The target is the bacterial cystine ABC transporter substrate-binding protein.

Target sequence: MSALPKLRVICCDLPAPPLFERDANGERQGYEADVCRLLAAQLGFEVEWAYENWADFYPALHAGRGDFILCGQGISDYRKTLADFTAPYAVFDEAVMVKRGSPIRSVADLVGKRVGAIANSLNMALAETFTGAICVPFGGDSDDVLGDMVQAVRDGNIDAFVDDDVALVPLAEEEDLAIAFSVPTQNRWGIAVDKSRSQWRIEVDTALAALIADGRLQKAWEYWMPGLNYPFSR

Starting minibinder sequence: EAREQIQSSSYLPPEELERYEKLIERFKEIVEALKNGDEERAEELLEEMSRDDLEQLYELVKGFLDEEHRQVLSFIEKRLE

A model of the two together, with the target as the first chain:
Amino acid sequence: MSALPKLRVICCDLPAPPLFERDANGERQGYEADVCRLLAAQLGFEVEWAYENWADFYPALHAGRGDFILCGQGISDYRKTLADFTAPYAVFDEAVMVKRGSPIRSVADLVGKRVGAIANSLNMALAETFTGAICVPFGGDSDDVLGDMVQAVRDGNIDAFVDDDVALVPLAEEEDLAIAFSVPTQNRWGIAVDKSRSQWRIEVDTALAALIADGRLQKAWEYWMPGLNYPFSR
Amino acid sequence: EAREQIQSSSYLPPEELERYEKLIERFKEIVEALKNGDEERAEELLEEMSRDDLEQLYELVKGFLDEEHRQVLSFIEKRLE
């Protein structure tokens, strides 16, 4: 008996629930982990995690240290210069989080309010369109920038913050936090494949289309992110 | 910042950051013009934008429900037809 060939997935080993984190047994779990397992099964592989630091993702891909990147890669013109992308496996919106009980329910309510977002990000760019809001950048040497913004809302140091809706799913279940409103920005995340492997990209695209068509992707989505509307049509 | 880059799906490299800063400045000018009832000025501001910049601004603001953003969106949509 031969072991199945490995599908080597370039990804980071930092927790990002509900997308990925290690479970009690040290195994990668989450929506992205399950998408990788579904793709591997469809293609006849076993998943092997090729852990890299984020800055090393595309160098690793180019060096052949993995077969594709599947780890939070928003499809952009910049990233298309680095790799070819499949159709999206996820589409996420942005949301504004507040302390539960806050009267903030819309952009108009943000006039004169302090609104946090991650520095040098599309989240900050979006926040800056909130007319009259006082934008507060978060970043620096923090190990947990999202946690910093959450604490700042809890302490009353900011009134709201903007982030990807998927990051806010587990937080919206906290008794003292609430999503005030969402903005359907439709941020598309794709699987990055080395430009030299165009046939491989087509095979991965075809496998992803099959998962969408027969409902396997929707089942994984609804399991991990039941609070988010599934974005694809069968 | 480095951690933001490690985990951020939405990181903006410096050239894109500068582009977004200019788009946001233009958006604010259009909002101000419309608040003053100056639709002609709002149209002039949009006419100065390239199609690629109009598309990028549209994507940034397209999902808003408030009337101010939707008014700006309606002007953008007419030009993007």

All structures and binding outcomes here come from a computational model that scores predicted interfaces, not from measurement.

The first candidate has glutamate in place of Asp66, a binder loop residue resting against the target's Val107. It is predicted to bind far more weakly than the starting design, which stays the reference, the best design so far. The model finds no reliable placement for it. The charge is unchanged, so the longer side chain may fit poorly, though one small contact hardly explains such a loss.

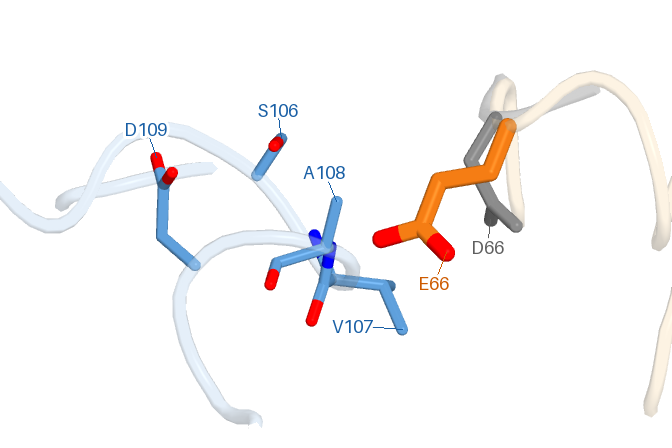
Glutamate (orange) in place of Asp66 (gray), laid onto the earlier pose beside target Ser106, Val107, Ala108 and Asp109 (blue). Dashes in these pictures mark polar contacts in a single prediction; the text counts only contacts that most of the models share.

Next comes asparagine in place of Val31, in the binder's first helix, where valine only grazes target Thr131. The calculation disfavors it. Asparagine forms a hydrogen bond to Thr131, but the binder shifts, its Leu60 leaving target Thr129 and its Phe64 leaving target Val107. The added polar contact probably does not repay the lost packing.

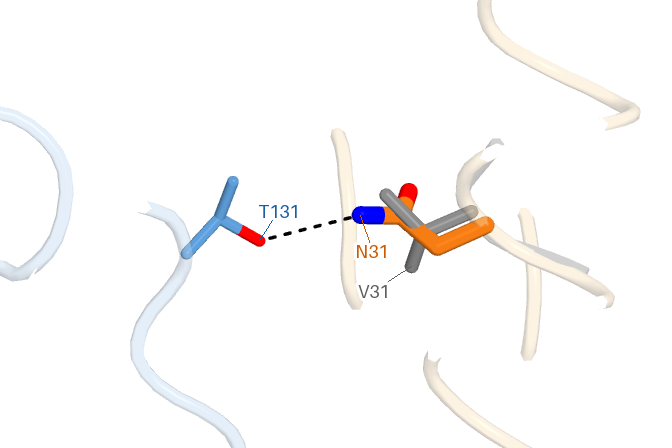
Asparagine in place of Val31, with target Thr131.

Glutamate in place of Tyr11 alters a binder loop residue that brushes target Asn120. Predicted binding is much weaker, and the binder's position becomes uncertain. The aromatic ring may support the loop more than its light contact suggests.

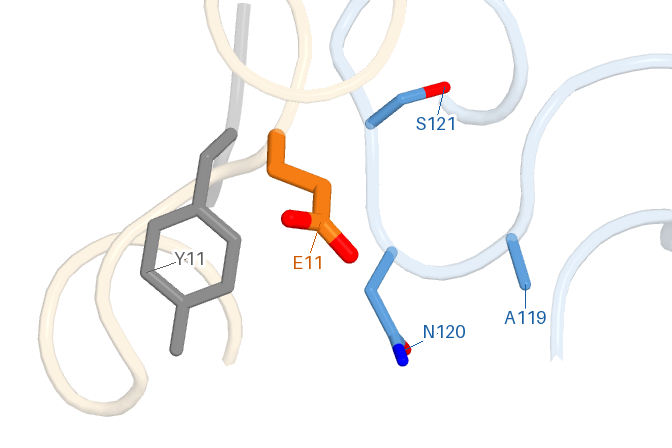
Glutamate in place of Tyr11, with target Ala119, Asn120 and Ser121.

In the same loop, a candidate carries isoleucine in place of Ser8, whose backbone hydrogen-bonds to target Arg79. It is inferior by the score, and no dependable complex emerges. Isoleucine has the same backbone groups, so its bulky, branched side chain is the likelier difficulty.

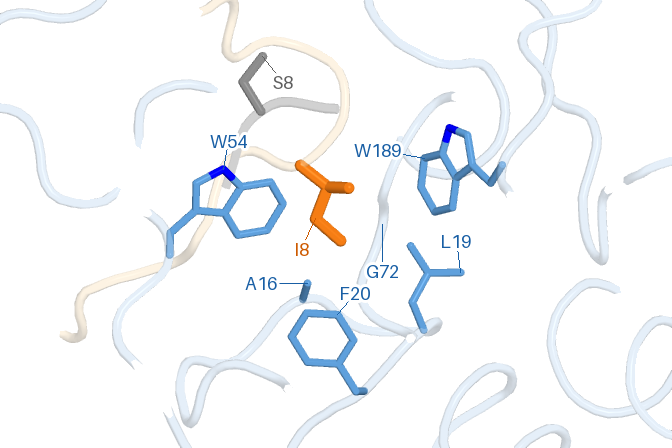
Isoleucine in place of Ser8, with target Ala16, Leu19, Phe20, Trp54, Gly72 and Trp189.

Tyrosine in place of Phe27 adds a hydroxyl to a ring in the binder's first helix that lies against target Thr129. The calculation strongly disfavors this change and cannot place the binder with confidence. There may be too little room for a polar extension at the ring's tip.

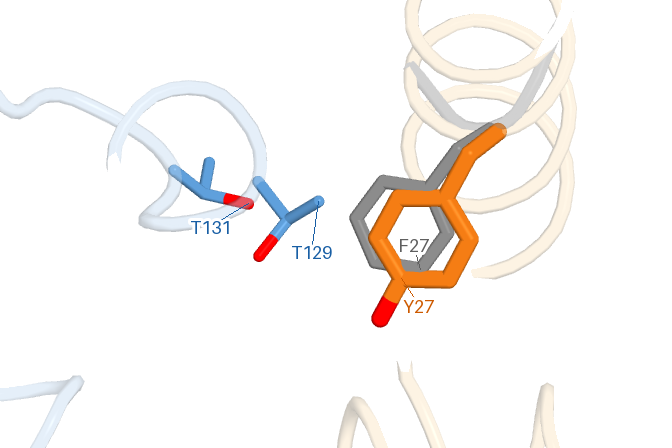
Tyrosine in place of Phe27, laid onto the earlier pose beside target Thr129 and Thr131.

Proline in place of Gln5 changes a position in the binder's N-terminal loop that has no consistent contact with the target. This candidate is predicted to bind far more tightly and becomes the reference. Proline makes no steady contact either, but its neighbors now do: binder Ala2 meets target Leu82, binder Arg3 forms a salt bridge with target Asp56, and binder Glu4 lies against target Tyr58. Some contacts of binder Phe64, Asp66 and Glu68 disappear. Because proline restricts backbone rotation, it plausibly helps by steering the start of the chain toward the target.

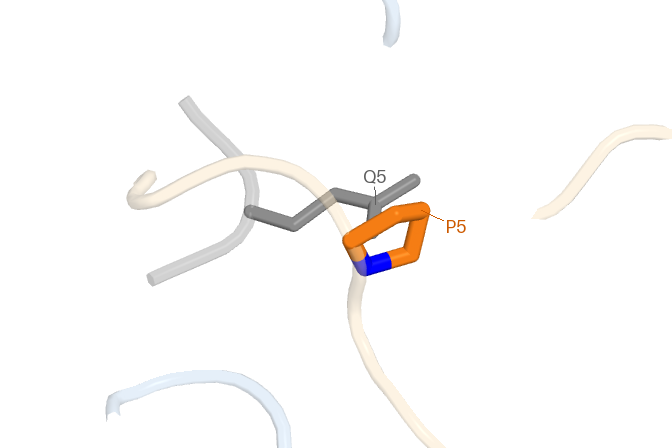
Proline in place of Gln5, with no target residue near enough to draw.

The next change is glycine in place of Ser9. In the reference, this loop serine hydrogen-bonds to target Gly74 and Arg79 through its backbone, also bonds to target Asp164, and sits against target Trp189. The candidate is far inferior by the score. Glycine only skims target Trp54, Gly72 and Arg79, the binder moves, and the newly gained N-terminal contacts vanish. Removing the side chain probably both releases an anchor and loosens the loop.

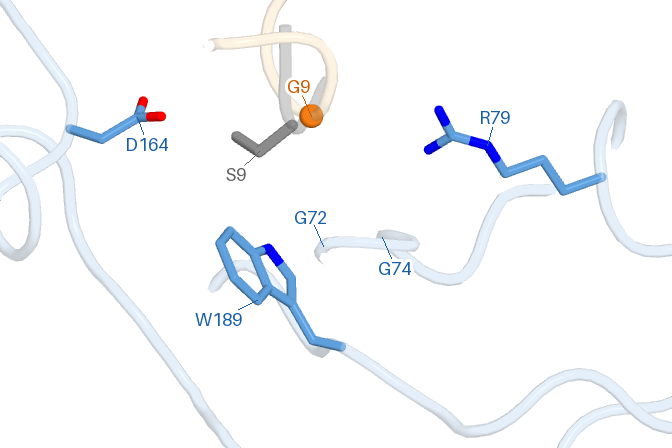
Glycine in place of Ser9, with target Gly72, Gly74, Arg79, Asp164 and Trp189.

Isoleucine in place of Val61 enlarges a side chain in the binder's third helix that presses on target Thr129. Predicted binding is stronger, so Ile61 joins Pro5 in the reference. Isoleucine itself touches Thr129 only lightly, but binder Phe64, Asp66 and Glu68 regain contacts with target Val183, Val107 and Thr131, respectively. The benefit seems indirect, perhaps a small adjustment in how the following segment sits.

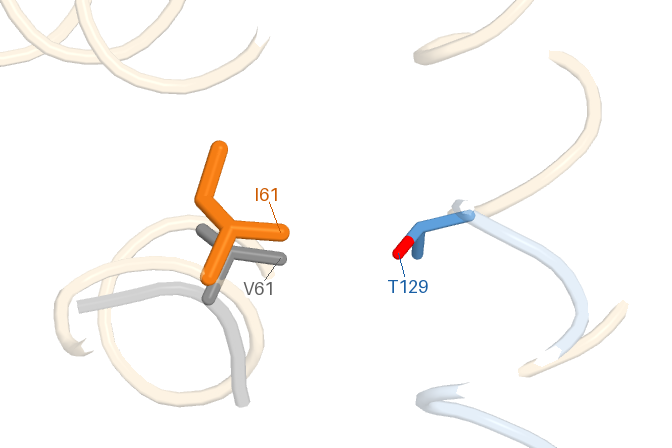
Isoleucine in place of Val61, with target Thr129.

One candidate combines asparagine in place of Ser8, threonine in place of Ser9, valine in place of Ile61 and asparagine in place of His69. On the target, the first serine touches Arg79 and Ile118, and the second Gly74, Arg79, Asp164 and Trp189. Binder Ile61 grazes target Thr129, to which His69 hydrogen-bonds from the binder's fourth helix. The combination is predicted to weaken binding greatly and yields no trustworthy pose. Crowding at the serine positions is plausible, but no single change can be blamed.

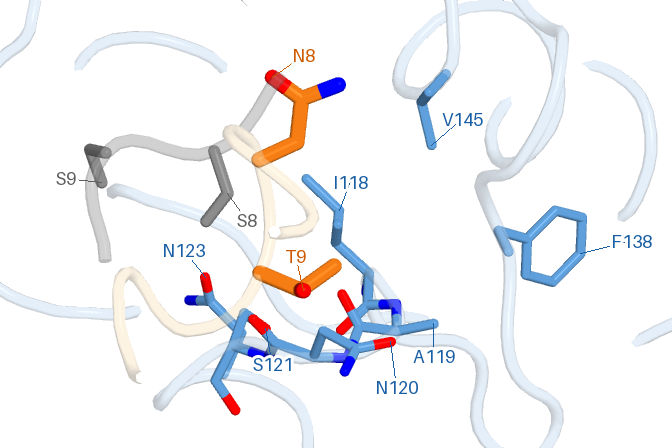
Threonine in place of Ser9 and asparagine in place of Ser8, laid onto the earlier pose beside target Ile118, Ala119, Asn120, Ser121, Asn123, Phe138 and Val145.

Aspartate in place of Arg3 reverses the charge of the binder loop residue paired with target Asp56. This candidate is predicted to bind more weakly. Aspartate finds no steady partner, and binder Ala2 and Glu4 lose their packing, although contacts appear farther along the chain. The salt bridge likely helps hold the whole tip down.

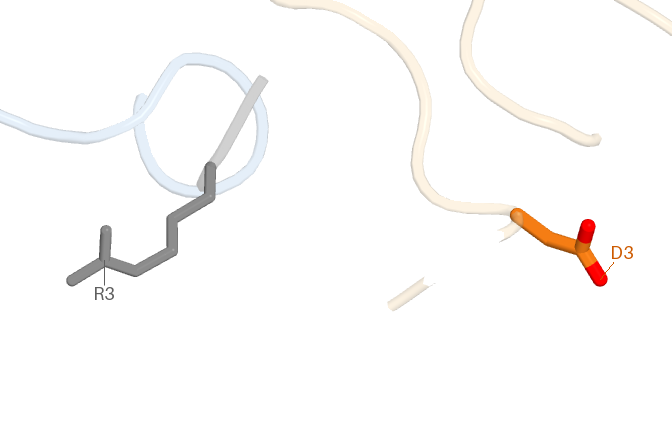
Aspartate in place of Arg3, with the old binder laid onto the new pose and no target residue near enough to draw.

Glycine in place of Ser9 returns, now on the reference containing Ile61, where the serine still engages target Gly74, Arg79, Asp164 and Trp189. Predicted binding is again much weaker. Glycine keeps the backbone bond to Arg79 and adds one to target Gly72, yet the pose shifts and the binder's tip loses contacts. Backbone bonding alone apparently cannot stand in for serine.

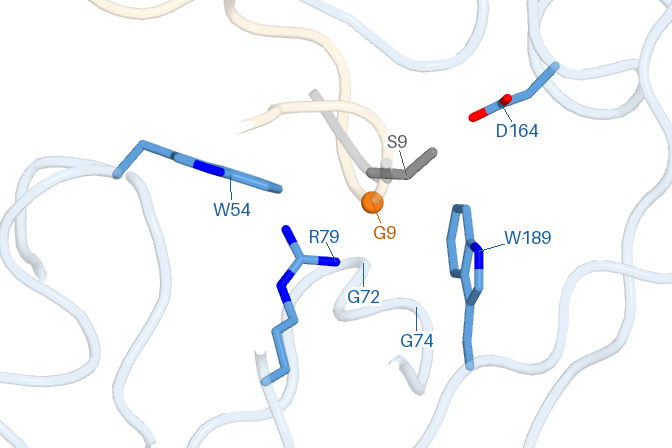
Glycine in place of Ser9, with target Trp54, Gly72, Gly74, Arg79, Asp164 and Trp189.

Threonine in place of Tyr11 revisits a binder loop position whose ring now lies against target Tyr78 and Asn120. By the score, this candidate is far inferior. Threonine scarcely reaches target Arg79, Asn120 and Ser121, and the binder shifts, shedding contacts at its tip. Together with the glutamate result, this suggests that the position needs a large aromatic surface.

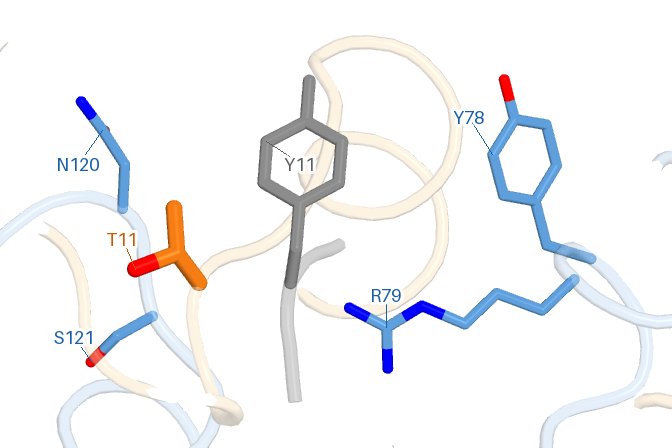
Threonine in place of Tyr11, with target Tyr78, Arg79, Asn120 and Ser121.

Another candidate has tryptophan in place of Gln7, a binder loop residue leaning on target Trp54. Predicted binding is essentially unchanged, and the reference keeps glutamine. Tryptophan leans on the same partner, so its extra bulk seems tolerated but unrewarded.

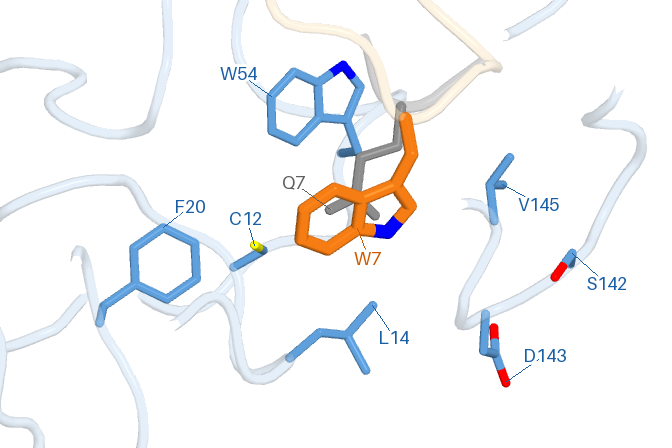
Tryptophan in place of Gln7, with target Cys12, Leu14, Phe20, Trp54, Ser142, Asp143 and Val145.

Lysine in place of Phe64 changes the loop after the binder's third helix, where the ring nestles among target Val107, Leu126, Phe130 and Val183. It is heavily disfavored by the calculation. Lysine makes no lasting contact, probably because this hydrophobic patch cannot compensate a charged group for leaving water.

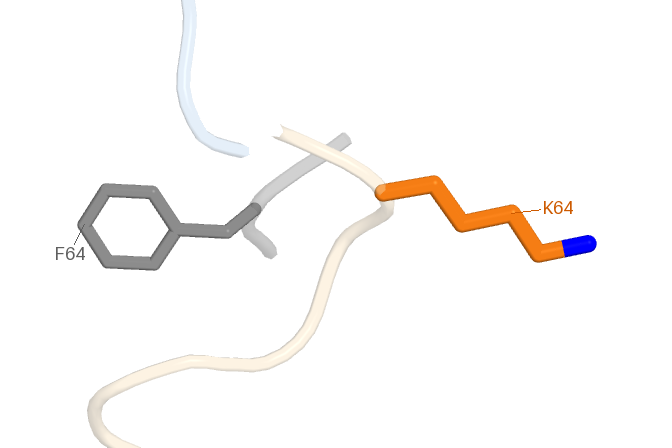
Lysine in place of Phe64, with the old binder laid onto the new pose and no target residue near enough to draw.

The next candidate brings together proline in place of Gln7, valine in place of Ile24, histidine in place of Phe27 and valine in place of Phe64. Binder Gln7 touches target Trp54, first-helix Ile24 touches target Ala125 and Glu128, binder Phe27 touches target Thr129, and binder Phe64 covers the hydrophobic patch. The set is predicted to strengthen binding and enters the reference. Pro7, Val24 and His27 keep their predecessors' partners, while Val64 retains only target Phe130. Binder Lys28 gains a salt bridge with target Glu128, and binder Ile61 and Lys62 settle against target Thr129 and Thr185. Smaller side chains may let the helices seat better, and proline may stiffen the loop, but their contributions cannot be separated.

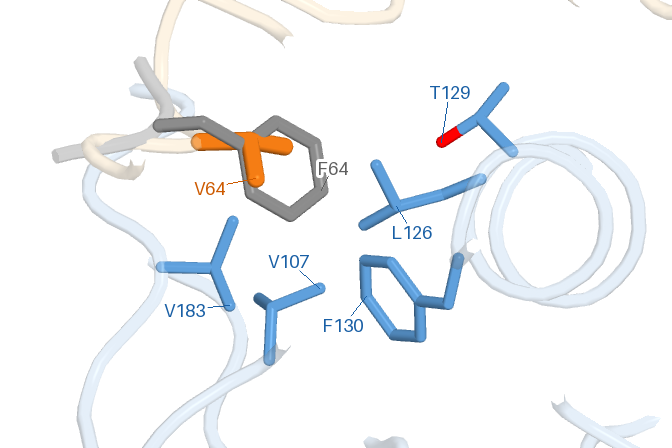
Valine in place of Phe64, with target Val107, Leu126, Thr129, Phe130 and Val183.

A further candidate has valine in place of Ile6, phenylalanine in place of Leu12, alanine in place of Leu17 and arginine in place of Lys62. In the binder's loop, Ile6 contacts target Ala119, Asn120 and Gly140, while Leu12 shares a backbone hydrogen bond with target Asn120 and rests on target Ser121 and Leu122. In the binder's helices, Leu17 touches target Asn120, and Lys62 bonds to the backbone of target Thr185, near the target's like-charged Arg188. Predicted binding is weaker. Val6 moves to target Ile118 and Gly139, Phe12 adds packing on Asn120, Ala17 hardly reaches that residue, and Arg62 adds a hydrogen bond to target Gln186. The salt bridge from binder Lys28 is lost. That loss and the reduced packing at position 17 may outweigh the gains, though no change is tested alone.

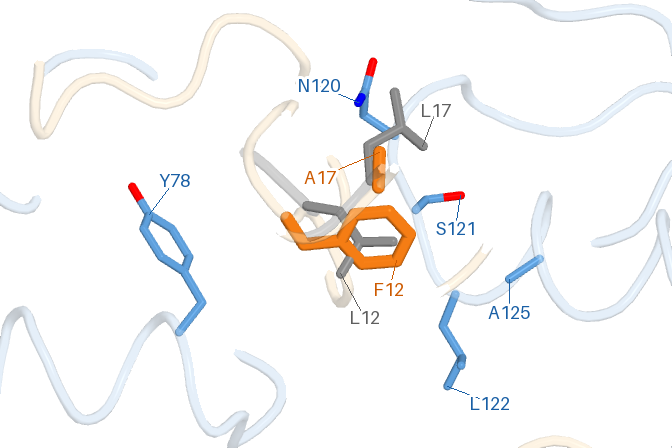
Phenylalanine in place of Leu12 and alanine in place of Leu17, with target Tyr78, Asn120, Ser121, Leu122 and Ala125.

The best design overall carries Pro5, Pro7, Val24, His27, Ile61 and Val64. It is predicted to bind far more tightly than the start, and its interface is modelled with confidence.

Final sequence: EAREPIPSSSYLPPEELERYEKLVERHKEIVEALKNGDEERAEELLEEMSRDDLEQLYELIKGVLDEEHRQVLSFIEKRLE

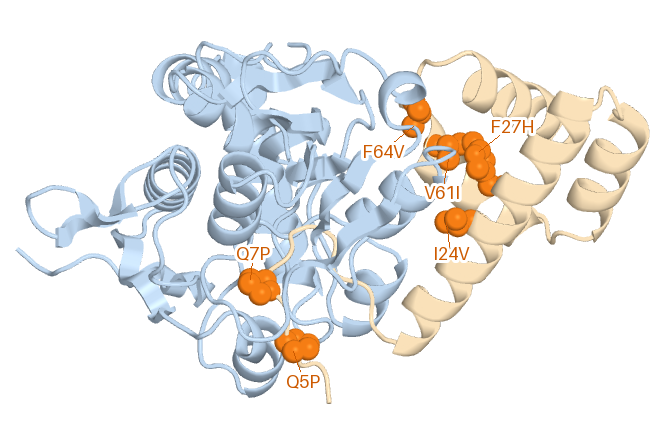
The final complex, with the target pale blue, the binder pale orange and side chains that differ from the start as orange spheres.

Against this target, the predictions favor a binder with a closely fitted N-terminal loop. They prefer proline at binder position 5, a positive side chain at 3 facing target Asp56, and small serines at 8 and 9, the latter reaching target Asp164 and Trp189. Tyrosine is favored at 11, against target Tyr78 and Asn120, while position 7 accepts quite different shapes.

The binder's helices and the loop between the last two cover the target's surface from Leu122 to Thr131. Here the predictions favor nonpolar side chains at binder positions 24, 61 and 64, accompanied by binder Lys28 pairing with target Glu128 and binder His69 bonding to target Thr129. The binder's Pro7, Val24, His27 and Val64 are supported only as a group. The calculation argues against aspartate at 3, isoleucine at 8, glycine at 9, loss of the ring at 11, tyrosine at 27, asparagine at 31, lysine at 64 and glutamate at 66.